# A minibinder against a putative TetR regulator from Ilumatobacter

The binder covered a largely helical surface of a putative TetR family transcriptional regulator from Ilumatobacter, where methionine, valine and leucine side chains lay among charged and polar ones. All structures and outcomes here were computed, and none was tested at the bench.

Target sequence: MASSQTSQVADGRSARRERNREAVIDAFIDLIMNGENDPSVDDIADKAGVSYRSVYRYFEDRTDMMAAAADRAMQWIRPLLVEASGPYKANDPLDHRIDAVVDARSEVYMQIAEVLRTALLRSNSEPFVANELYQARELLREQINVRFANELDAFSPRERELRLTSIDQTLQFQSLEYVMHDRGHTREELERYLRGQIRLALITPEADLDPR

Starting binder: MTEKEEKIRKKLREIRMEIGRINFLIDGIEEILKEYGDNKERAEPFKILLIKHIKNLEKLIDELKEIIK

Co-folded model of the target and the binder:
Amino acid sequence: MASSQTSQVADGRSARRERNREAVIDAFIDLIMNGENDPSVDDIADKAGVSYRSVYRYFEDRTDMMAAAADRAMQWIRPLLVEASGPYKANDPLDHRIDAVVDARSEVYMQIAEVLRTALLRSNSEPFVANELYQARELLREQINVRFANELDAFSPRERELRLTSIDQTLQFQSLEYVMHDRGHTREELERYLRGQIRLALITPEADLDPR
Amino acid sequence: MTEKEEKIRKKLREIRMEIGRINFLIDGIEEILKEYGDNKERAEPFKILLIKHIKNLEKLIDELKEIIK
């Protein structure tokens, strides 16, 4: 008990440092989620309730902070990715499975668009951010592969891969961003567009795509 | 820094990144089990990618062993 008091003091100081470090990371992510694409260290410190100097006590530089924020953001995003293709049973009708995917993907987009926009801007200069985007994209693609395996398996192997890529591409953040942000369509218009694109990719006969 | 040391550092970063991917997928499977039980539809994409990244890690470990010999 007596020797553990010294250990408890060291553990308490270590726990406080980790708690304060996490508060800075959470503040950074919160600012991004509220549309601050490149928040200043002052803004982060104010949000976290720490001094400007304290931020650099926890991180060597901005790159170190960005890597920590990306890792923490992925931990936060994981439950959203679990639900990103919605509930379904393998025997549900195709239209119900399409609706589930569209509803879930538009909802996830609405929740994390600001974080993804920032991640895309940073990925060229931040290899860790690029790697996290790759992992998220891999998971989202595999969800589509599993969700529509019955329809996709009706095509030749090369065509199957192209159809999977077509659906995956239509659902990419950059596609959704273009439709809603750049073209100014509503969420309801996006969802209508997505349903049509996915359905066409799954039901258009392979022969119909041959050149005329 | 020597060429060998640079190769080791690069490989260790790759291993760290791969472990992070594996941890993310394991945590996802555990969350699914907790919230939905043995829900195969939700878990299958995570399981497929987990197997892929375990194989990648094995390859990275083999490559590291060759560098440090």
């Amino acid at each position: 008990m007596a020797s553990s008091q010294t250990s408890q003091v060291a553990d308490g100081r270590s726990a406080r440092r980790e708690r304060n470090r996490e508060a800075v990371i959470d503040a950074f992510i919160d600012l991004i989620m509220n549309g601050e694409n490149d928040p200043s260290v002052d803004d982060i410190a104010d949000k976290a309730g720490v001094s400007y100097r304290s931020v650099y006590r926890y991180f060597e530089d901005r790159t170190d902070m960005m890597a920590a924020a990306a890792d923490r953001a992925m931990q936060w995003i994981r439950p959203l990715l679990v639900e990103a293709s919605g509930p379904y049973k393998a025997n549900d009708p195709l239209d119900h499975r399409i609706d589930a995917v569209v509803d879930a993907r538009s909802e996830v987009y609405m929740q994390i668009a600001e974080v993804l926009r920032t991640a895309l801007l940073r990925s060229n200069s931040e290899p860790f951010v690029a790697n996290e985007l790759y992992q998220a994209r891999e998971l989202l693609r595999e969800q589509i592969n599993v969700r529509f395996a019955n329809e996709l398996d009706a095509f030749s192997p090369r065509e199957r891969e192209l159809r999977l890529t077509s659906i995956d591409q239509t659902l990419q953040f950059q596609s959704l961003e273009y439709v809603m942000h750049d073209r100014g369509h509503t969420r309801e218009e996006l969802e209508r567009y997505l349903r049509g694109q996915i359905r066409l990719a799954l039901i258009t006969p392979e022969a119909d795509l041959d050149p005329r | 820094m020597t060429e060998k040391e640079e190769k080791i550092r690069k490989k260790l970063r790759e291993i760290r990144m791969e472990i992070g991917r594996i941890n993310f997928l394991i945590d996802g499977i555990e969350e699914i089990l907790k919230e939905y039980g043995d829900n195969k539809e939700r878990a299958e994409p995570f399981k497929i990618l987990l197997i892929k990244h375990i194989k990648n890690l094995e390859k990275l470990i083999d490559e590291l062993k060759e560098i440090i010999k």

The 69-residue binder had two helices joined by a loop. The first helix faced target Met74, Arg78 and Gln135, while the second lay against target Leu139, Glu142 and Val146. Each candidate was built on the baseline, the best design up to that point, and compared with it.

## The loop and its flanks

N39Y replaced a binder loop asparagine that had no steady target contact. Predicted affinity increased, and the candidate became the baseline. Tyr39 made no steady contact either, so the gain had no direct explanation. Nearby, binder Tyr36 gave up its hydrogen bond to target Glu83 and packed on Val82, whose backbone accepted a hydrogen bond from binder Arg42.

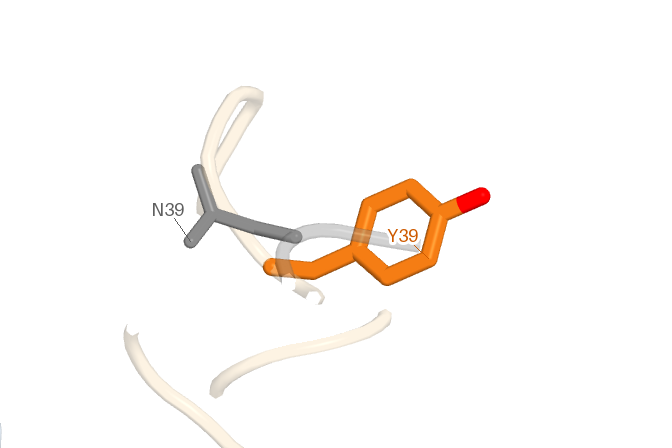
N39Y is shown with no target residue near enough to draw; in the close-ups, old side chains are gray, new ones orange and target residues blue. Throughout, dashed lines are the polar contacts of just the one model drawn; the description keeps to bonds found in a majority of the models.

E31D/Y36F/E41Q changed binder Glu31, which paired with target Arg78 and touched Pro79; Tyr36, which rested on Val82; and Glu41, which met Tyr88 and Lys89. The set was predicted to weaken binding and was dropped. Asp31 kept the salt bridge, but Phe36 only grazed the target and Gln41 retained just Tyr88. Packing thinned at every substituted site, so none could be singled out.

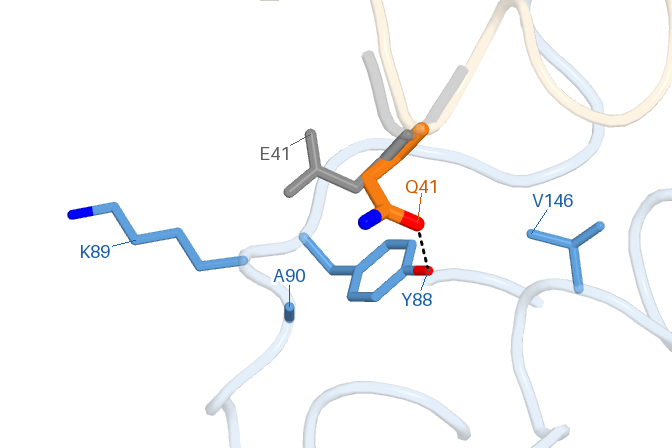
E41Q is shown with target Tyr88, Lys89, Ala90 and Val146.

## Around target Val82 and Leu139

R21Y/F24Y/F46M altered the middle of the interface. Binder Arg21 had hydrogen-bonded to target Asn131 and touched Tyr134 and Gln135. Binder Phe24 had packed on Met74, Arg78, Leu81, Gln135 and Leu139, and Phe46 on Val82 and Leu139. Predicted affinity was essentially unchanged, and the baseline stayed. The binder adopted a different pose, with both new tyrosines on target Val82 and Leu139 and Met46 on Gln75, Arg78 and Pro79. The tie therefore said little about these residues in the original pose.

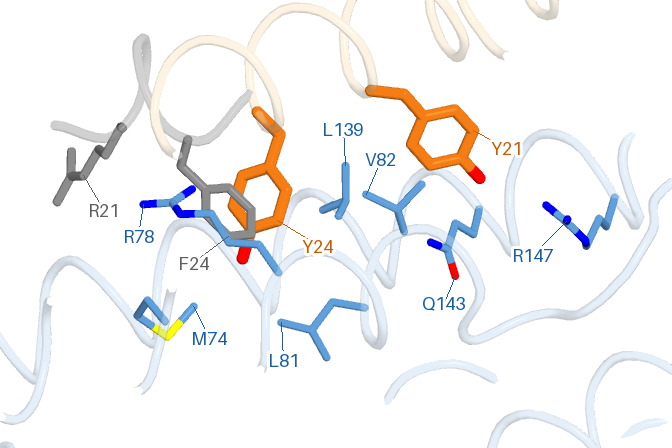
F24Y and R21Y are shown with target residues including Met74, Arg78, Val82 and Leu139.

Y36M removed the binder loop ring that lay on target Val82. This candidate was expected to be a weaker binder and was set aside. Met36 found no steady contact, binder Arg42 lost its backbone hydrogen bond, and binder Glu35 came close to the like-charged target Glu83. Tyrosine may have steadied this edge better than a flexible chain could.

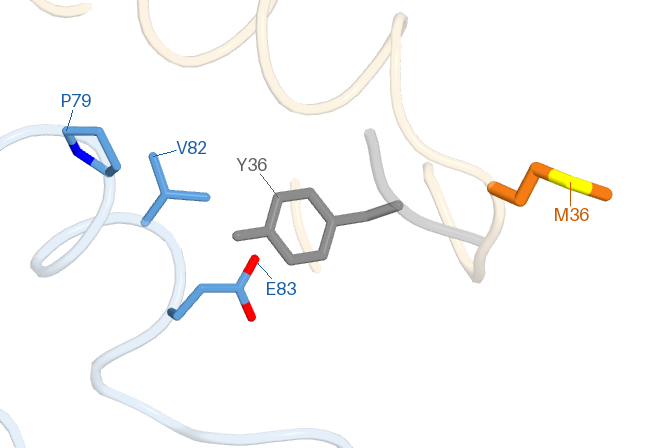
Y36M is shown with target Pro79, Val82 and Glu83.

F46L shortened the second-helix side chain that spanned target Val82 and Leu139. Predicted affinity decreased, so Phe46 stayed. Leu46 reached only Leu139, and binder Tyr36 and Arg42 also lost hold of Val82. Leucine was probably too small to bridge the hydrophobic patch.

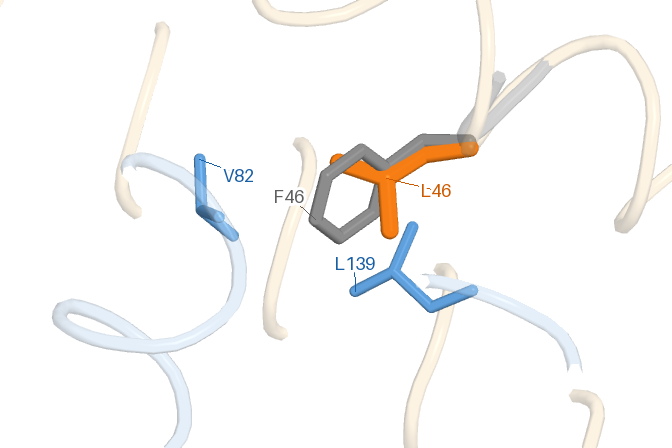
F46L is shown with target Val82 and Leu139.

R21N/F24L/D38M replaced binder Arg21, beside target Asn131 and Gln135; Phe24, between Met74 and Leu139; and loop residue Asp38, which just brushed Pro87, Tyr88 and Lys89. The combination was predicted to weaken binding greatly and was discarded. In a different pose, Asn21 and Leu24 both met target Val82, while Met38 touched Glu18. Shrinking two central side chains may have undone the fit, although their effects were not separated here.

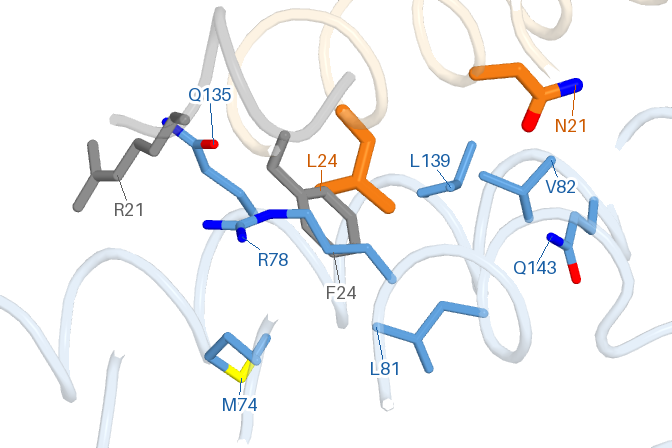
F24L and R21N are shown with target residues including Arg78, Leu81, Val82 and Gln135.

## Along the first helix

I8K put a charge at an early first-helix position that lacked steady target contact. Predicted affinity held level, and the substitution was not kept. Lys8 also made no lasting contact, consistent with a position outside the interface.

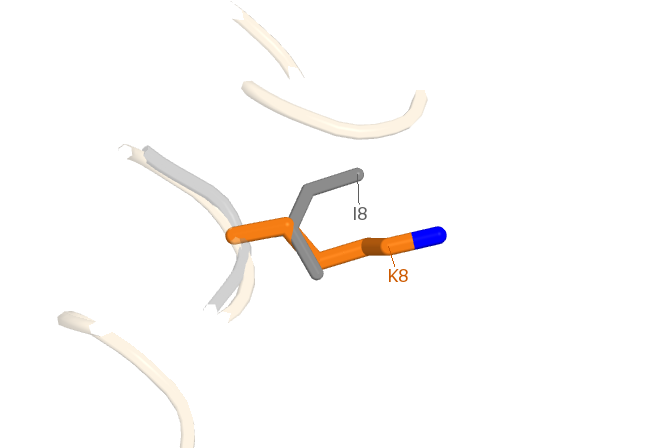
I8K is shown with the old binder superimposed on the new pose and no target residue near enough to draw.

R21F/D27S/K52L removed three binder charges. Arg21 had hydrogen-bonded to target Asn131, Asp27 had paired with Arg78, and Lys52 on the second helix had paired with Glu138. A far weaker binder was expected, and the baseline stood. No pose could be assigned with confidence, so the new contacts were unknown. Losing so much polar complementarity at once was a plausible cause.

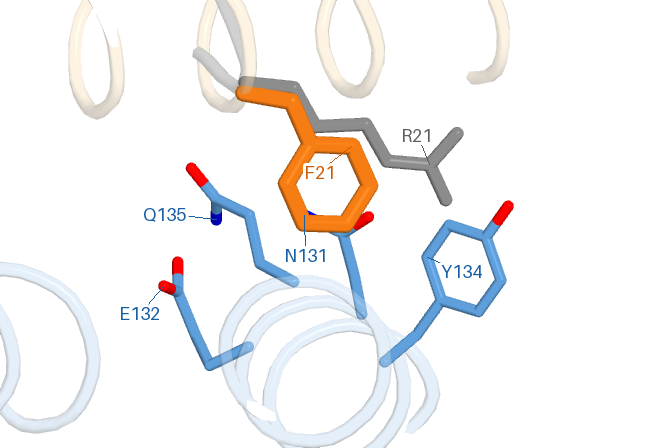
R21F is overlaid on the baseline pose beside target Asn131, Glu132, Tyr134 and Gln135.

K7E/F24W/G28S changed binder Lys7, which had no steady contact; Phe24, which lay among target Met74, Arg78, Leu81, Gln135 and Leu139; and Gly28, which grazed Arg78. Together they were predicted to strengthen binding, and all three entered the baseline. Trp24 kept most of that packing and hydrogen-bonded to the backbone of target Met74, as an indole NH can and a phenyl ring cannot. Ser28 hydrogen-bonded to target Arg78, binder Tyr36 regained its bond to Glu83, and Glu7 stayed out of contact. The new bonds offered a likely reason, but no single substitution could be credited.

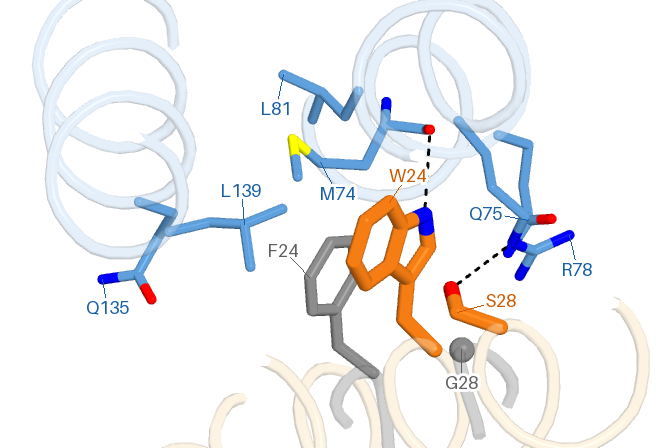
F24W and G28S are shown with target residues including Met74, Arg78, Leu81 and Leu139.

## The central contacts of both helices

F46Y added a hydroxyl to the binder ring on target Val82 and Leu139. Predicted affinity fell sharply, and the candidate was dropped. Its pose was too uncertain to interpret. The hydroxyl may have crowded the patch or been buried without a partner. Taken with F46L, this suggested that the original pose favored a large, fully nonpolar side chain here.

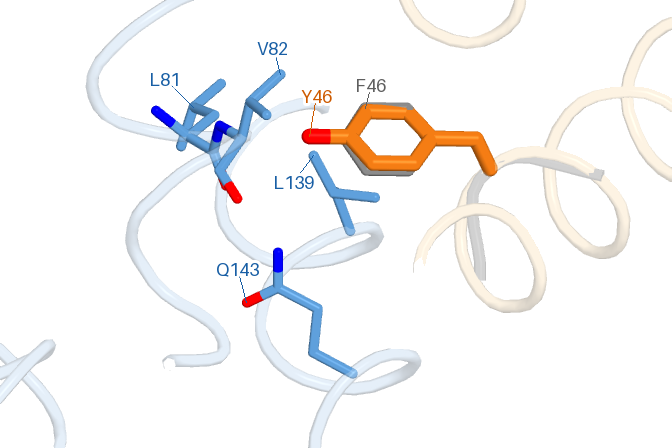
F46Y is overlaid on the baseline pose beside target Leu81, Val82, Leu139 and Gln143.

L49I swapped in an isomer of the binder leucine that touched target Glu138, Leu139 and Glu142. It was predicted to weaken binding severely and was not retained. The pose shifted, taking Ile49 off Leu139 and onto Glu142, Gln143 and Val146, and binder Arg21, Ser28 and Tyr36 lost their hydrogen bonds. Isoleucine branches closer to the backbone, which probably fitted this site poorly.

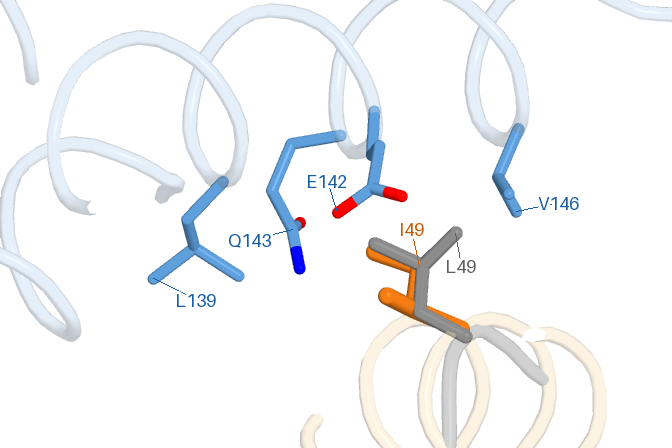
L49I is shown with target Leu139, Glu142, Gln143 and Val146, the old binder superimposed on the new pose.

R21N, now on its own, shortened the binder arginine that hydrogen-bonded to target Asn131 and packed on Gln135. The result was expected to be a much weaker binder, so Arg21 remained. The pose changed, with Asn21 landing on target Val82. Every candidate that replaced Arg21 had moved or lacked a reliable pose, suggesting that its long side chain helped to position the binder.

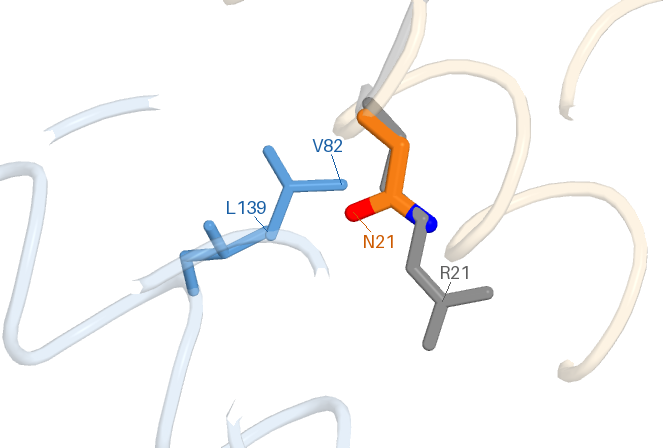
R21N is shown with target Val82 and Leu139, the old binder superimposed on the new pose.

## The edges of the interface

R42M replaced the arginine near the start of the binder's second helix that hydrogen-bonded to the backbone of target Val82. Predicted affinity rose, making this the new baseline. Met42 packed on target Pro87, binder Tyr39 settled against Pro87 and Tyr88, and binder Met17 reached Ala67. Nonpolar packing on the target loop apparently outweighed the hydrogen bonds lost at binder positions 21, 28, 36 and 42.

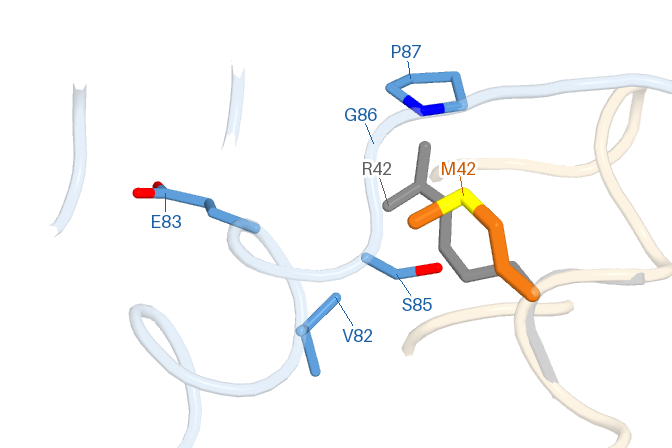
R42M is shown with target Val82, Glu83, Ser85, Gly86 and Pro87.

R9K exchanged the binder arginine paired with target Glu60 for another basic residue. No appreciable change in affinity was predicted, and Arg9 stayed. Lys9 preserved the salt bridge and packed on Glu60, so either cation seemed to serve.

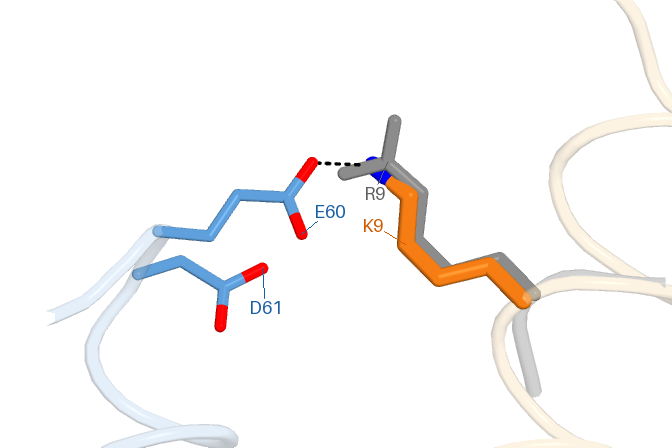
R9K is shown with target Glu60 and Asp61.

R13N removed the binder side chain that formed salt bridges with target Glu60 and Asp61 and touched Thr63. The candidate was expected to bind about as well as the baseline and was not adopted. Asn13 had no steady contact, and the salt bridges of binder Arg9 and Glu31 also disappeared. These charge pairs perhaps contributed little because water competed for them.

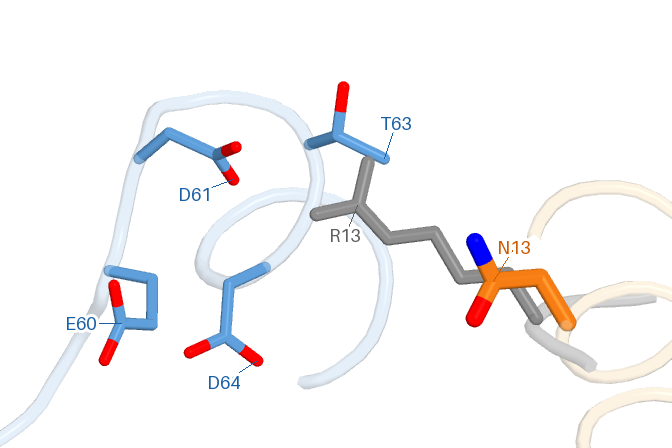
R13N is shown with target Glu60, Asp61, Thr63 and Asp64.

## The whole interface

The best design carried K7E/F24W/G28S/N39Y/R42M. It was expected to be a far stronger binder than the starting design, and its interface was modelled with confidence.

Final binder: MTEKEEEIRKKLREIRMEIGRINWLIDSIEEILKEYGDYKEMAEPFKILLIKHIKNLEKLIDELKEIIK

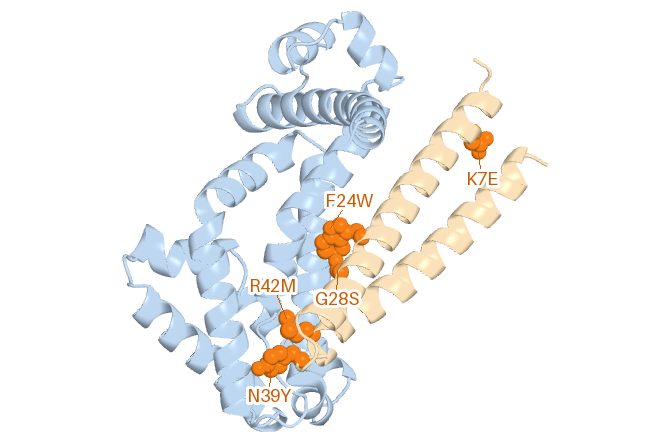
The final complex is shown with the target in pale blue, the binder in pale orange and the side chains that differ from the start as orange spheres.

## What this target wants

The predictions favored a closely fitted hydrophobic center, with binder Phe46 across target Val82 and Leu139, and Leu49 on Leu139. They also favored the long Arg21 beside target Gln135. Binder Trp24 supplied broad packing and a hydrogen bond to the target Met74 backbone, with the small Ser28 against Arg78, though these two were only tested together, alongside Glu7.

At the edge, the predictions favored binder Tyr36 on target Val82, with Tyr39 and the nonpolar Met42 against the target loop around Pro87. Binder position 9 accepted lysine, and position 13 tolerated losing its charge. They argued against leucine or tyrosine at binder position 46, isoleucine at 49, asparagine at 21, methionine at 36, and stripping the charges from 21, 27 and 52 together.